Student: A leucine on a helix of the target, a JAB domain-containing protein from Myxococcus, meets a cluster of aromatic rings from this 63-residue minibinder.

The target is: LLSEGGGLKGLVQQEPLALSQRPGVGAVRAAQVLAALELGRRSQRARERRPRLRTPKEIAAYLAPVLGALRREVFHVLCFNARNVLVHDARVAEGTMNTCPVDPREVFAAALTSRATSIVLAHNHPSGDPEPSVQDLGLTRHLVAGAQLLNIKVLDHVVMGDGGYVSMLERGLMPDEAREKRRAWSANGGGG

The starting binder is: MRRRLTPEELRRLREQYPNVSPRFWELVERYNRGEIDLSELPFPDPNQFSVYRALVRVLRRGQ

Computed backbone of the complex, before any changes:
């Protein structure tokens, strides 16, 4: 009599059905539940992996959900340990559409605190155009110089746009310390 | 329109970077055959990262 046979199992089955059958209110609650489940799935996927990001394509794929569709410019530093595992993803600057002042102290604090041996610089362009600006190139040069003093490798600078990205490494836009040394060498000793 | 490394360019890179893993060079050859894009070429270990930059510089000289 009191044992309804359906017990906890029956309540679980009836609860979802009851929610979906109520007009208007059921639709709103169902949407809220589906949104919460989607957020939970996204959070679980992010938590389940500390990815090894070894190509510009893999770095951009990681960055797409992090930096995609933002209305403001945001600058991140991806920090890798000596075993090439991503150990920290720090947002070090946030600005307007056209201005995102980056403090090198924040960049290197993130890298040093995580004991990173290498980093990837990343930001987005709210305009949707991932082409690096002159200011982006200048900032990259400054950060590479600072990283060399700290024995930190800057692997790449990735700019995210609307549905695409630019890797400065892939484009040959990263500063080349060895080429700068050879150029200075040629100017001094190249009679030739 | 895709630039490939010549055999001489590849030989010079391998001589300049003798401690880079054989797997990296295998993937560079796949790139030369058109099987992967440059964006799919993994970095070597961070201490050997300069080989990737040198590779890109060689590929860009032909523009």
């Amino acid at each position: 009599l009191l044992s309804e046979g359906g017990g906890l199992k029956g309540l679980v089955q009836q609860e979802p059905l009851a929610l979906s059958q109520r007009p208007g209110v059921g639709a709103v609650r169902a949407a809220q539940v589906l949104a919460a489940l989607e957020l939970g799935r996204r959070s679980q996927r992010a938590r389940e992996r500390r990815p090894r990001l070894r190509t510009p394509k893999e770095i951009a794929a990681y960055l797409a959900p992090v930096l995609g569709a933002l209305r403001r410019e945001v600058f991140h530093v991806l920090c890798f340990n000596a075993r090439n595992v991503l150990v920290h993803d720090a947002r070090v600057a946030e600005g307007t559409m056209n201005t995102c002042p980056v403090d090198p102290r924040e960049v290197f604090a993130a890298a040093l605190t995580s004991r990173a041996t290498s980093i990837v610089l990343a930001h987005n362009h709210p305009s949707g155009d991932p082409e690096p600006s002159v200011q982006d190139l200048g900032l990259t040069r400054h950060l590479v110089a600072g990283a060399q003093l700290l024995n930190i490798k800057v692997l790449d600078h990735v700019v995210m746009g609307d549905g695409g990205y630019v890797s400065m490494l892939e484009r040959g836009l990263m500063p080349d310390e060895a080429r700068e040394k050879r150029r200075a060498w040629s100017a001094n000793g190249g009679g030739g | 329109m895709r630039r490939r490394l010549t055999p001489e360019e590849l030989r010079r890179l391998r001589e300049q970077y003798p401690n880079v893993s054989p797997r990296f060079w295998e993937l560079v050859e796949r790139y030369n055959r058109g099987e992967i894009d440059l964006s799919e070429l993994p970095f070597p270990d961070p201490n050997q990262f300069s080989v990737y930059r040198a590779l890109v510089r060689v590929l860009r000289r032909g523009q």

How do they fit together?

Tutor: That leucine is the target's L169, and the rings are the binder's F43, F49 and Y52. F43 lies in a loop running along target R54 to K57, and the other two are on helix 3. All structures and outcomes here are computed, not measured, and real binding may differ.

Student: Binder A54, on helix 3, has no stable contact with the target. If we swap in A54S, does the binder hold on any differently?

Tutor: Not really; the predicted hold is about the same. Serine finds no partner either, which probably explains it. The starting sequence remains the working design.

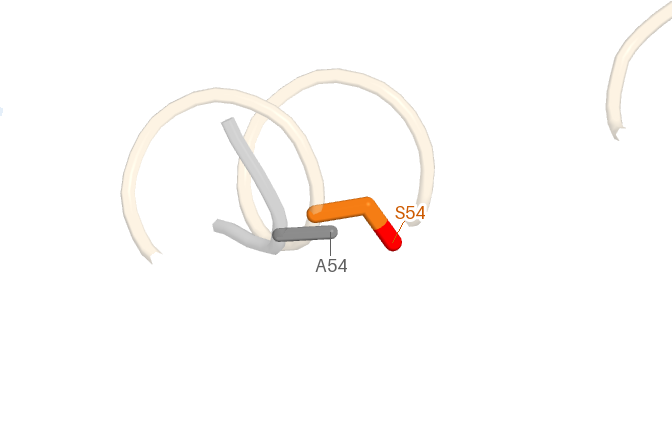
A54S is shown with the old side chain gray and the new one orange; target residues, otherwise blue, are too distant to appear. In every panel, a dashed line is a polar contact in that particular model; a bond that most other predictions lack is treated as absent in the text.

Student: V56, on the same helix, lightly brushes target L169 through G172. Can V56R be regarded as beneficial?

Tutor: No, it is predicted to be detrimental. No reliable binding arrangement emerges. A long, charged arginine may fit poorly where a compact valine sits beside target R171.

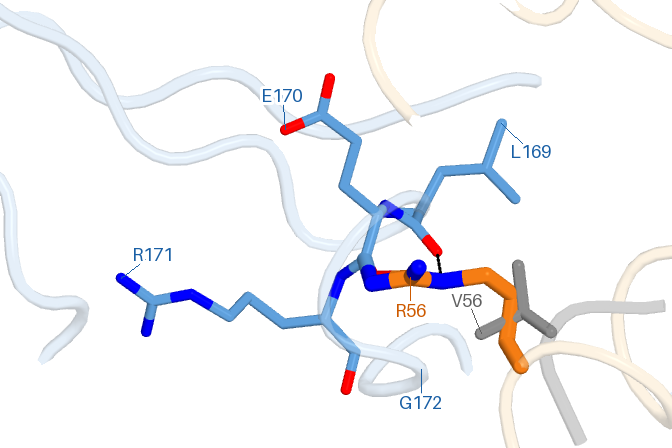
V56R is shown with target L169, E170, R171 and G172.

Student: The binder's loop residue L41 grazes target R54, T55 and P56. Does L41E reduce affinity?

Tutor: Yes, modelled affinity seems to decrease, and the binder's placement becomes uncertain. Leucine may help shape the loop in a way that a charged side chain cannot.

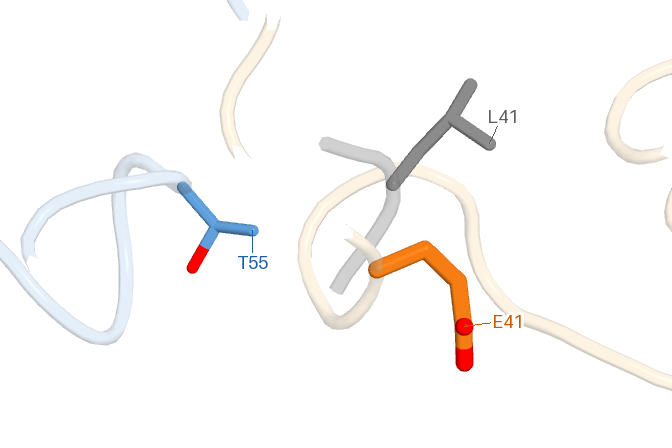
L41E is shown with target T55.

Student: Binder N47, on helix 3, has no lasting target contact. If N47E were the only difference, would binding remain the same?

Tutor: No, it is predicted to increase greatly, and this variant becomes the working design. E47 makes no lasting contact itself. Elsewhere, binder P44 now rests against target R54 and N84, and binder F49 against target K153, while binder E40 loses its salt bridge to target K57. The new charge might settle the start of the helix or complement the target's basic residues from a distance.

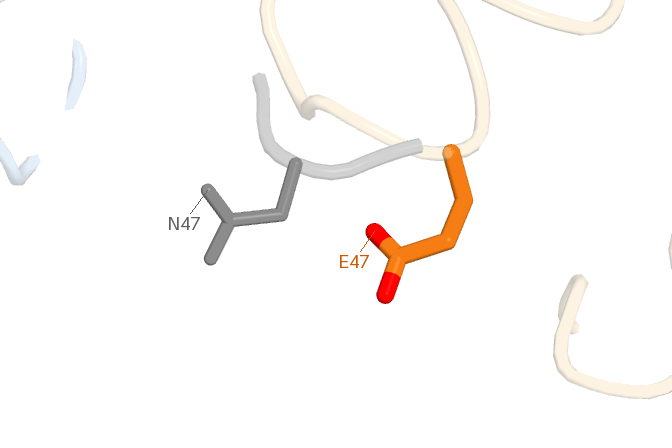
N47E is shown with the old binder laid onto the new pose and no target residue near enough to draw.

Student: In the binder's loop, L38 touches target E170, L41 grazes R54 to P56, and P42 lies against R54 and T55. Binder F43 pairs backbones with target R54 and nestles among R54, T55, P56, I59, L155 and L169. Would L38F/L41E/P42A/F43L bind less well than the working design?

Tutor: Yes, far less well, by prediction. The binder sits differently, and none of the new residues keeps a stable contact. Smaller side chains at 42 and 43 plausibly cost packing, but L41E is already unfavorable alone, so the blame cannot be apportioned.

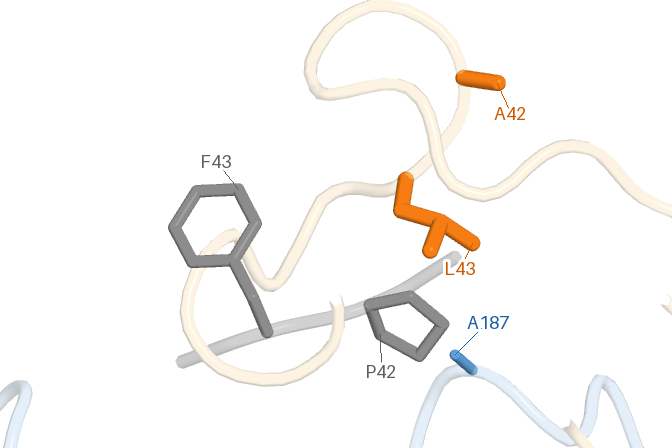
F43L and P42A are shown with target A187, the old binder laid onto the new pose.

Student: Binder R61, on helix 3, has no regular partner on the target. Does R61E change the hold?

Tutor: Not really; the computed hold is much as before. Glutamate also lacks a partner, so charge seems to matter little here. The substitution is not kept.

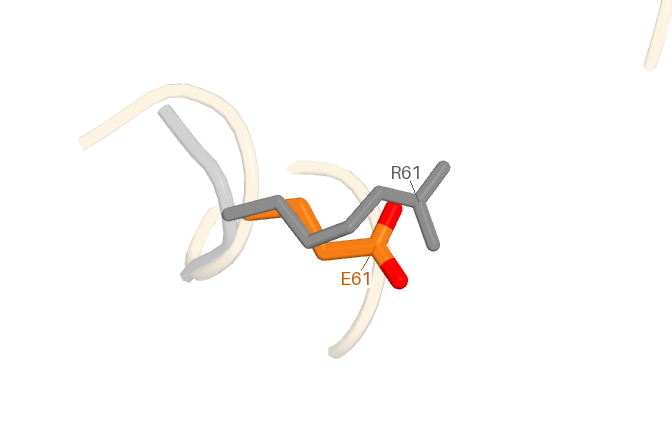
R61E is shown with no target residue in range.

Student: Binder R23, on helix 2, also lacks a stable target contact. Is R23E beneficial?

Tutor: No, it is predicted to be strongly detrimental. E23 gains no contact. Binder E40 regains its salt bridge to target K57, and binder R53 hydrogen-bonds to the backbone of target V154. However, binder P44 leaves target R54 and N84, and binder D45 loses a hydrogen bond to N84. Those losses may outweigh the gains, though the contacts don't explain how position 23 causes them.

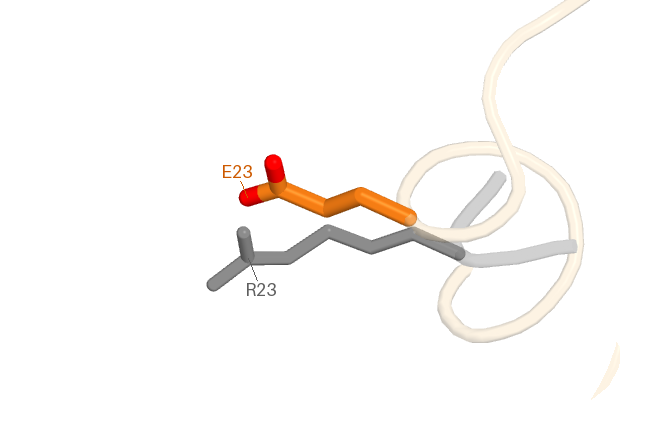
R23E is shown with no target residue close enough to draw.

Student: Binder L38 touches target E170, F43 fills its pocket, Y52 lies on target P56 and L169, and V56 brushes L169 through G172. Does L38Y/F43G/Y52F/V56L reduce affinity?

Tutor: Yes, predicted affinity falls sharply, with no convincing complex. Glycine would leave the hydrophobic pocket empty, though the other substitutions may contribute.

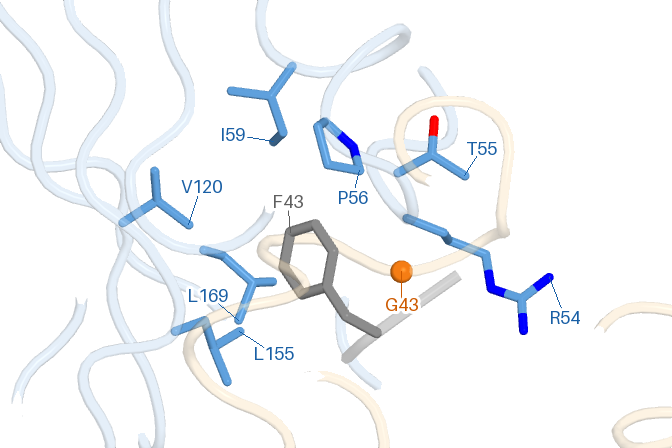
F43G is shown on the earlier design's pose, with target residues including P56, I59, L155 and L169.

Student: If V56L, at that lightly touching valine, were the only difference, would binding remain the same?

Tutor: No, it is expected to decrease greatly, and the binder has no dependable placement. Both leucine and arginine fare poorly, suggesting little room beyond a valine.

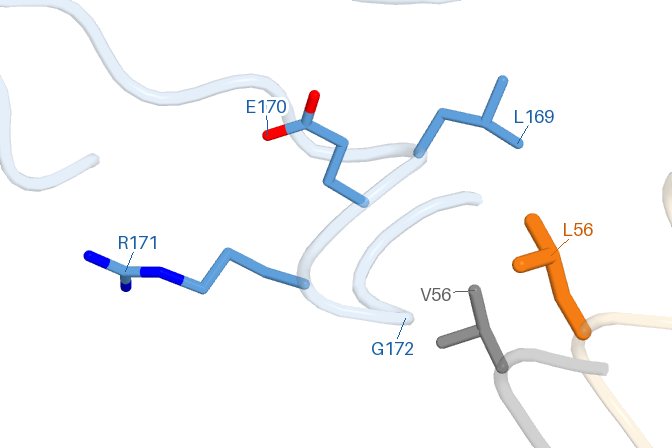
V56L is shown with target L169 through G172.

Student: Binder P44 rests on target R54 and N84, while binder R23 and Y31, on helix 2, and A54 have no stable contacts. Would R23E/Y31F/P44G/A54S bind less well?

Tutor: No, it is predicted to bind better, and it becomes the working design, retaining N47E. The G44 backbone hydrogen-bonds to target N84, while the other new residues make no lasting contact. Binder D45 loses its bond to N84, and binder S39 its packing against target K57. Glycine's flexibility may let the loop adjust, but no variant isolates it. Notice that R23E, unfavorable alone, is tolerated in this company.

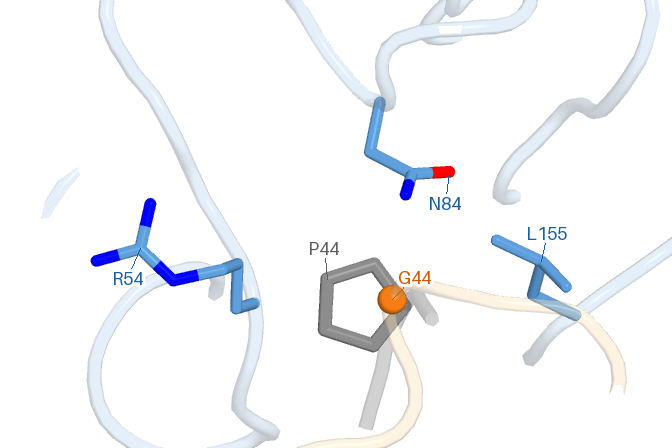
P44G is shown with target R54, N84 and L155.

Student: Binder Y52 lies against target P56 and L169. If we swap in Y52I, does the binder hold on differently?

Tutor: Yes, it loses much of its predicted hold, and no trustworthy arrangement remains. The shorter, branched isoleucine probably cannot span those two residues as the ring does.

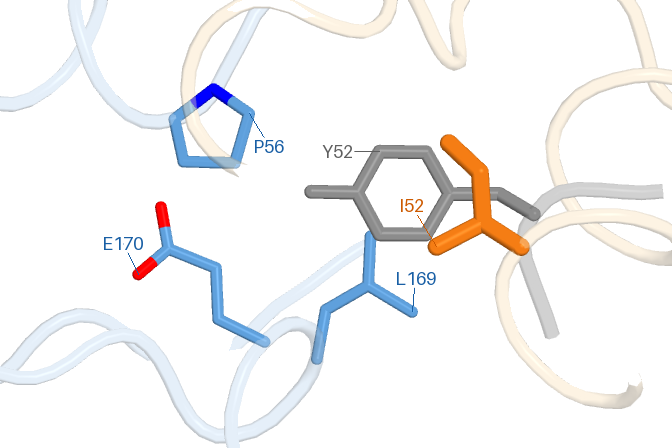
Y52I is shown with target P56, L169 and E170.

Student: Binder P42 sits against target R54 and T55. Can P42W be regarded as beneficial?

Tutor: No, it is modelled as highly detrimental, leaving the docking unresolved. Tryptophan may be too bulky, and it gives up proline's restraint on the backbone beside F43.

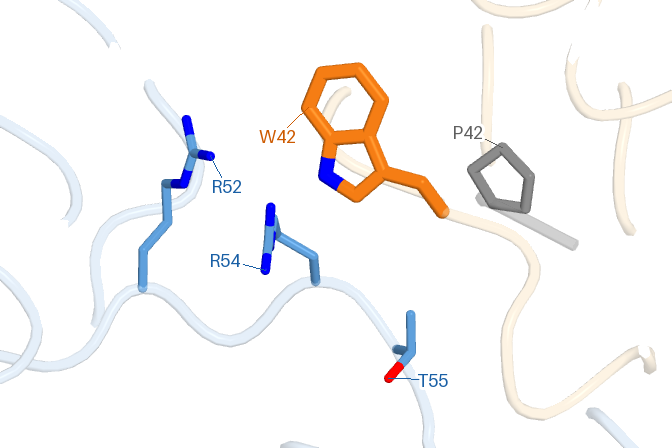
P42W is shown with target R52, R54 and T55.

Student: Alongside the packed P42 and F43, binder E40 skims target T55 and K57. Binder R57, on helix 3, skims target D176. Does E40R/P42K/F43Y/R57M reduce affinity?

Tutor: Yes, computed affinity drops steeply, without a clear binding mode. Added positive charges may repel target R54 and K57, and tyrosine's hydroxyl may not suit the greasy pocket, but these effects cannot be separated.

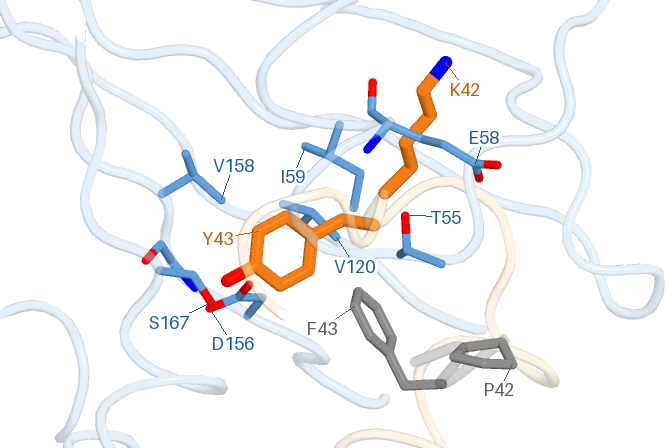
F43Y and P42K are shown on the earlier design's pose, with target residues including T55, I59, V120 and D156.

Student: If R57E, at that arginine skimming target D176, were the only difference, would binding stay the same?

Tutor: No, predicted binding decreases greatly. E57 only grazes target R179. Binder S39 and E40 gain packing against target K57, but binder R60 loses its hydrogen bond to the backbone of target R171. Repulsion from the target's acidic D176 and E180 may nudge helix 3 away.

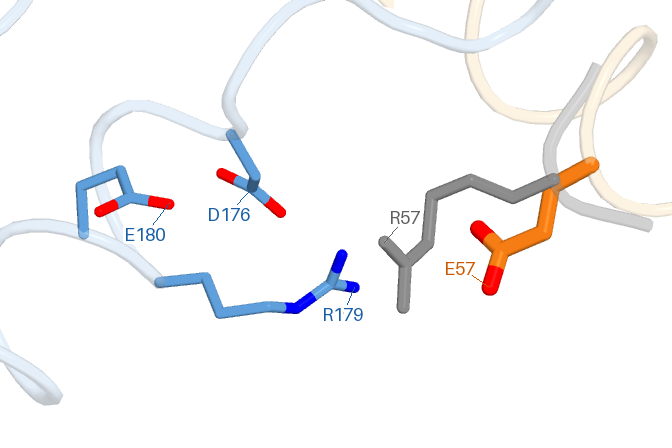
R57E is shown with target D176, R179 and E180.

Student: Binder R12, on helix 1, has no stable contact, D45 just reaches target N84, and P42 and F43 pack as before. Would R12T/P42H/F43Y/D45Y bind less well?

Tutor: Yes, far less well in the prediction, which yields no reliable complex. Disturbing the proline and phenylalanine is a plausible cause, though neither change is isolated.

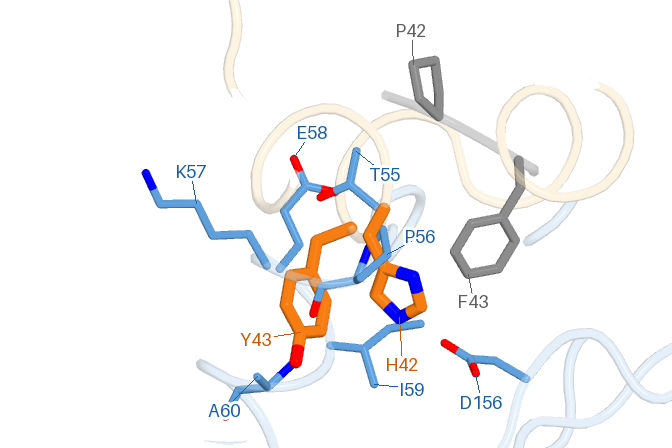
F43Y and P42H are shown on the earlier design's pose, with target T55 through A60 and D156.

Student: Binder S39 makes backbone hydrogen bonds with target T55 and K57. Binder L38 touches target E170, P42 lies on R54 and T55, and G44 bonds to N84. Does L38Y/S39I/P42N/G44Q change the hold?

Tutor: Yes, the expected hold is much weaker, and the binder's position is uncertain. Together these substitutions probably distort the loop shape that aligns those hydrogen bonds.

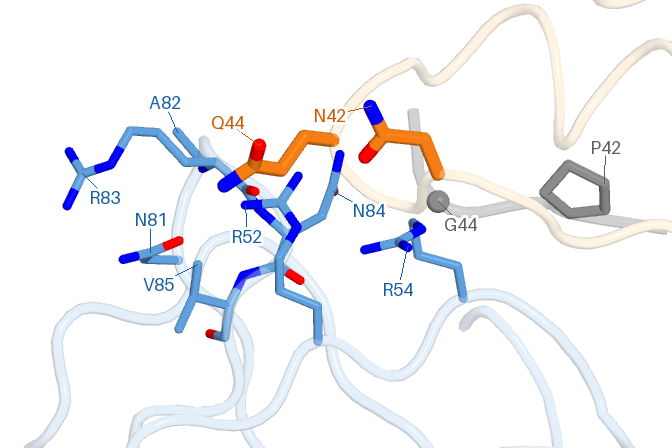
G44Q and P42N are shown on the earlier design's pose, with target R52, R54 and N81 through V85.

Student: Which design is best overall?

Tutor: R23E/Y31F/P44G/N47E/A54S, which has a confidently modelled interface and is predicted to bind far better than the start.

Its sequence is: MRRRLTPEELRRLREQYPNVSPEFWELVERFNRGEIDLSELPFGDPEQFSVYRSLVRVLRRGQ

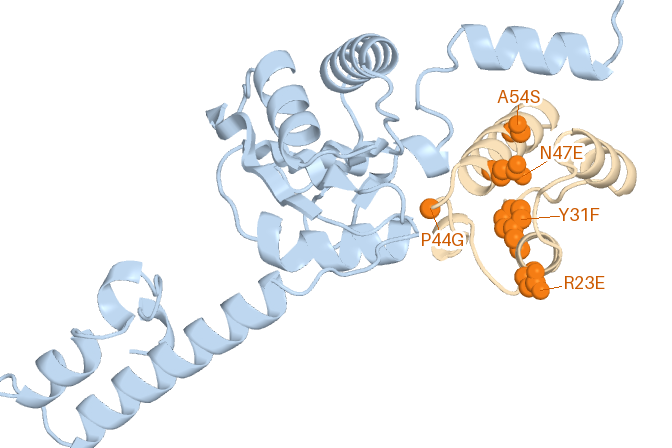
The whole final complex is shown with the target pale blue, the binder pale orange and the side chains that differ from the start as orange spheres.

Student: What does this target want from a binder?

Tutor: The predictions favor a loop whose backbone bonds to the target: S39 to T55 and K57, F43 to R54, and G44 to N84. They favor phenylalanine at 43 in the pocket lined by target P56, I59, L155 and L169, with proline at 42 and leucine at 41 beside it.

On helix 3, the favored design covers target L169 with the aromatic F49 and Y52 and keeps a compact valine at 56. Its R53 bonds to the backbone of target P175 and forms a salt bridge with E180, while its R60 bonds to the backbone of target R171. Glutamate at binder position 47 is favored even without direct contact.

In the binder, the predictions argue against bulk at 42 or 56, acidic residues at 41 or 57, losing the ring at 52, and rebuilding several loop positions at once.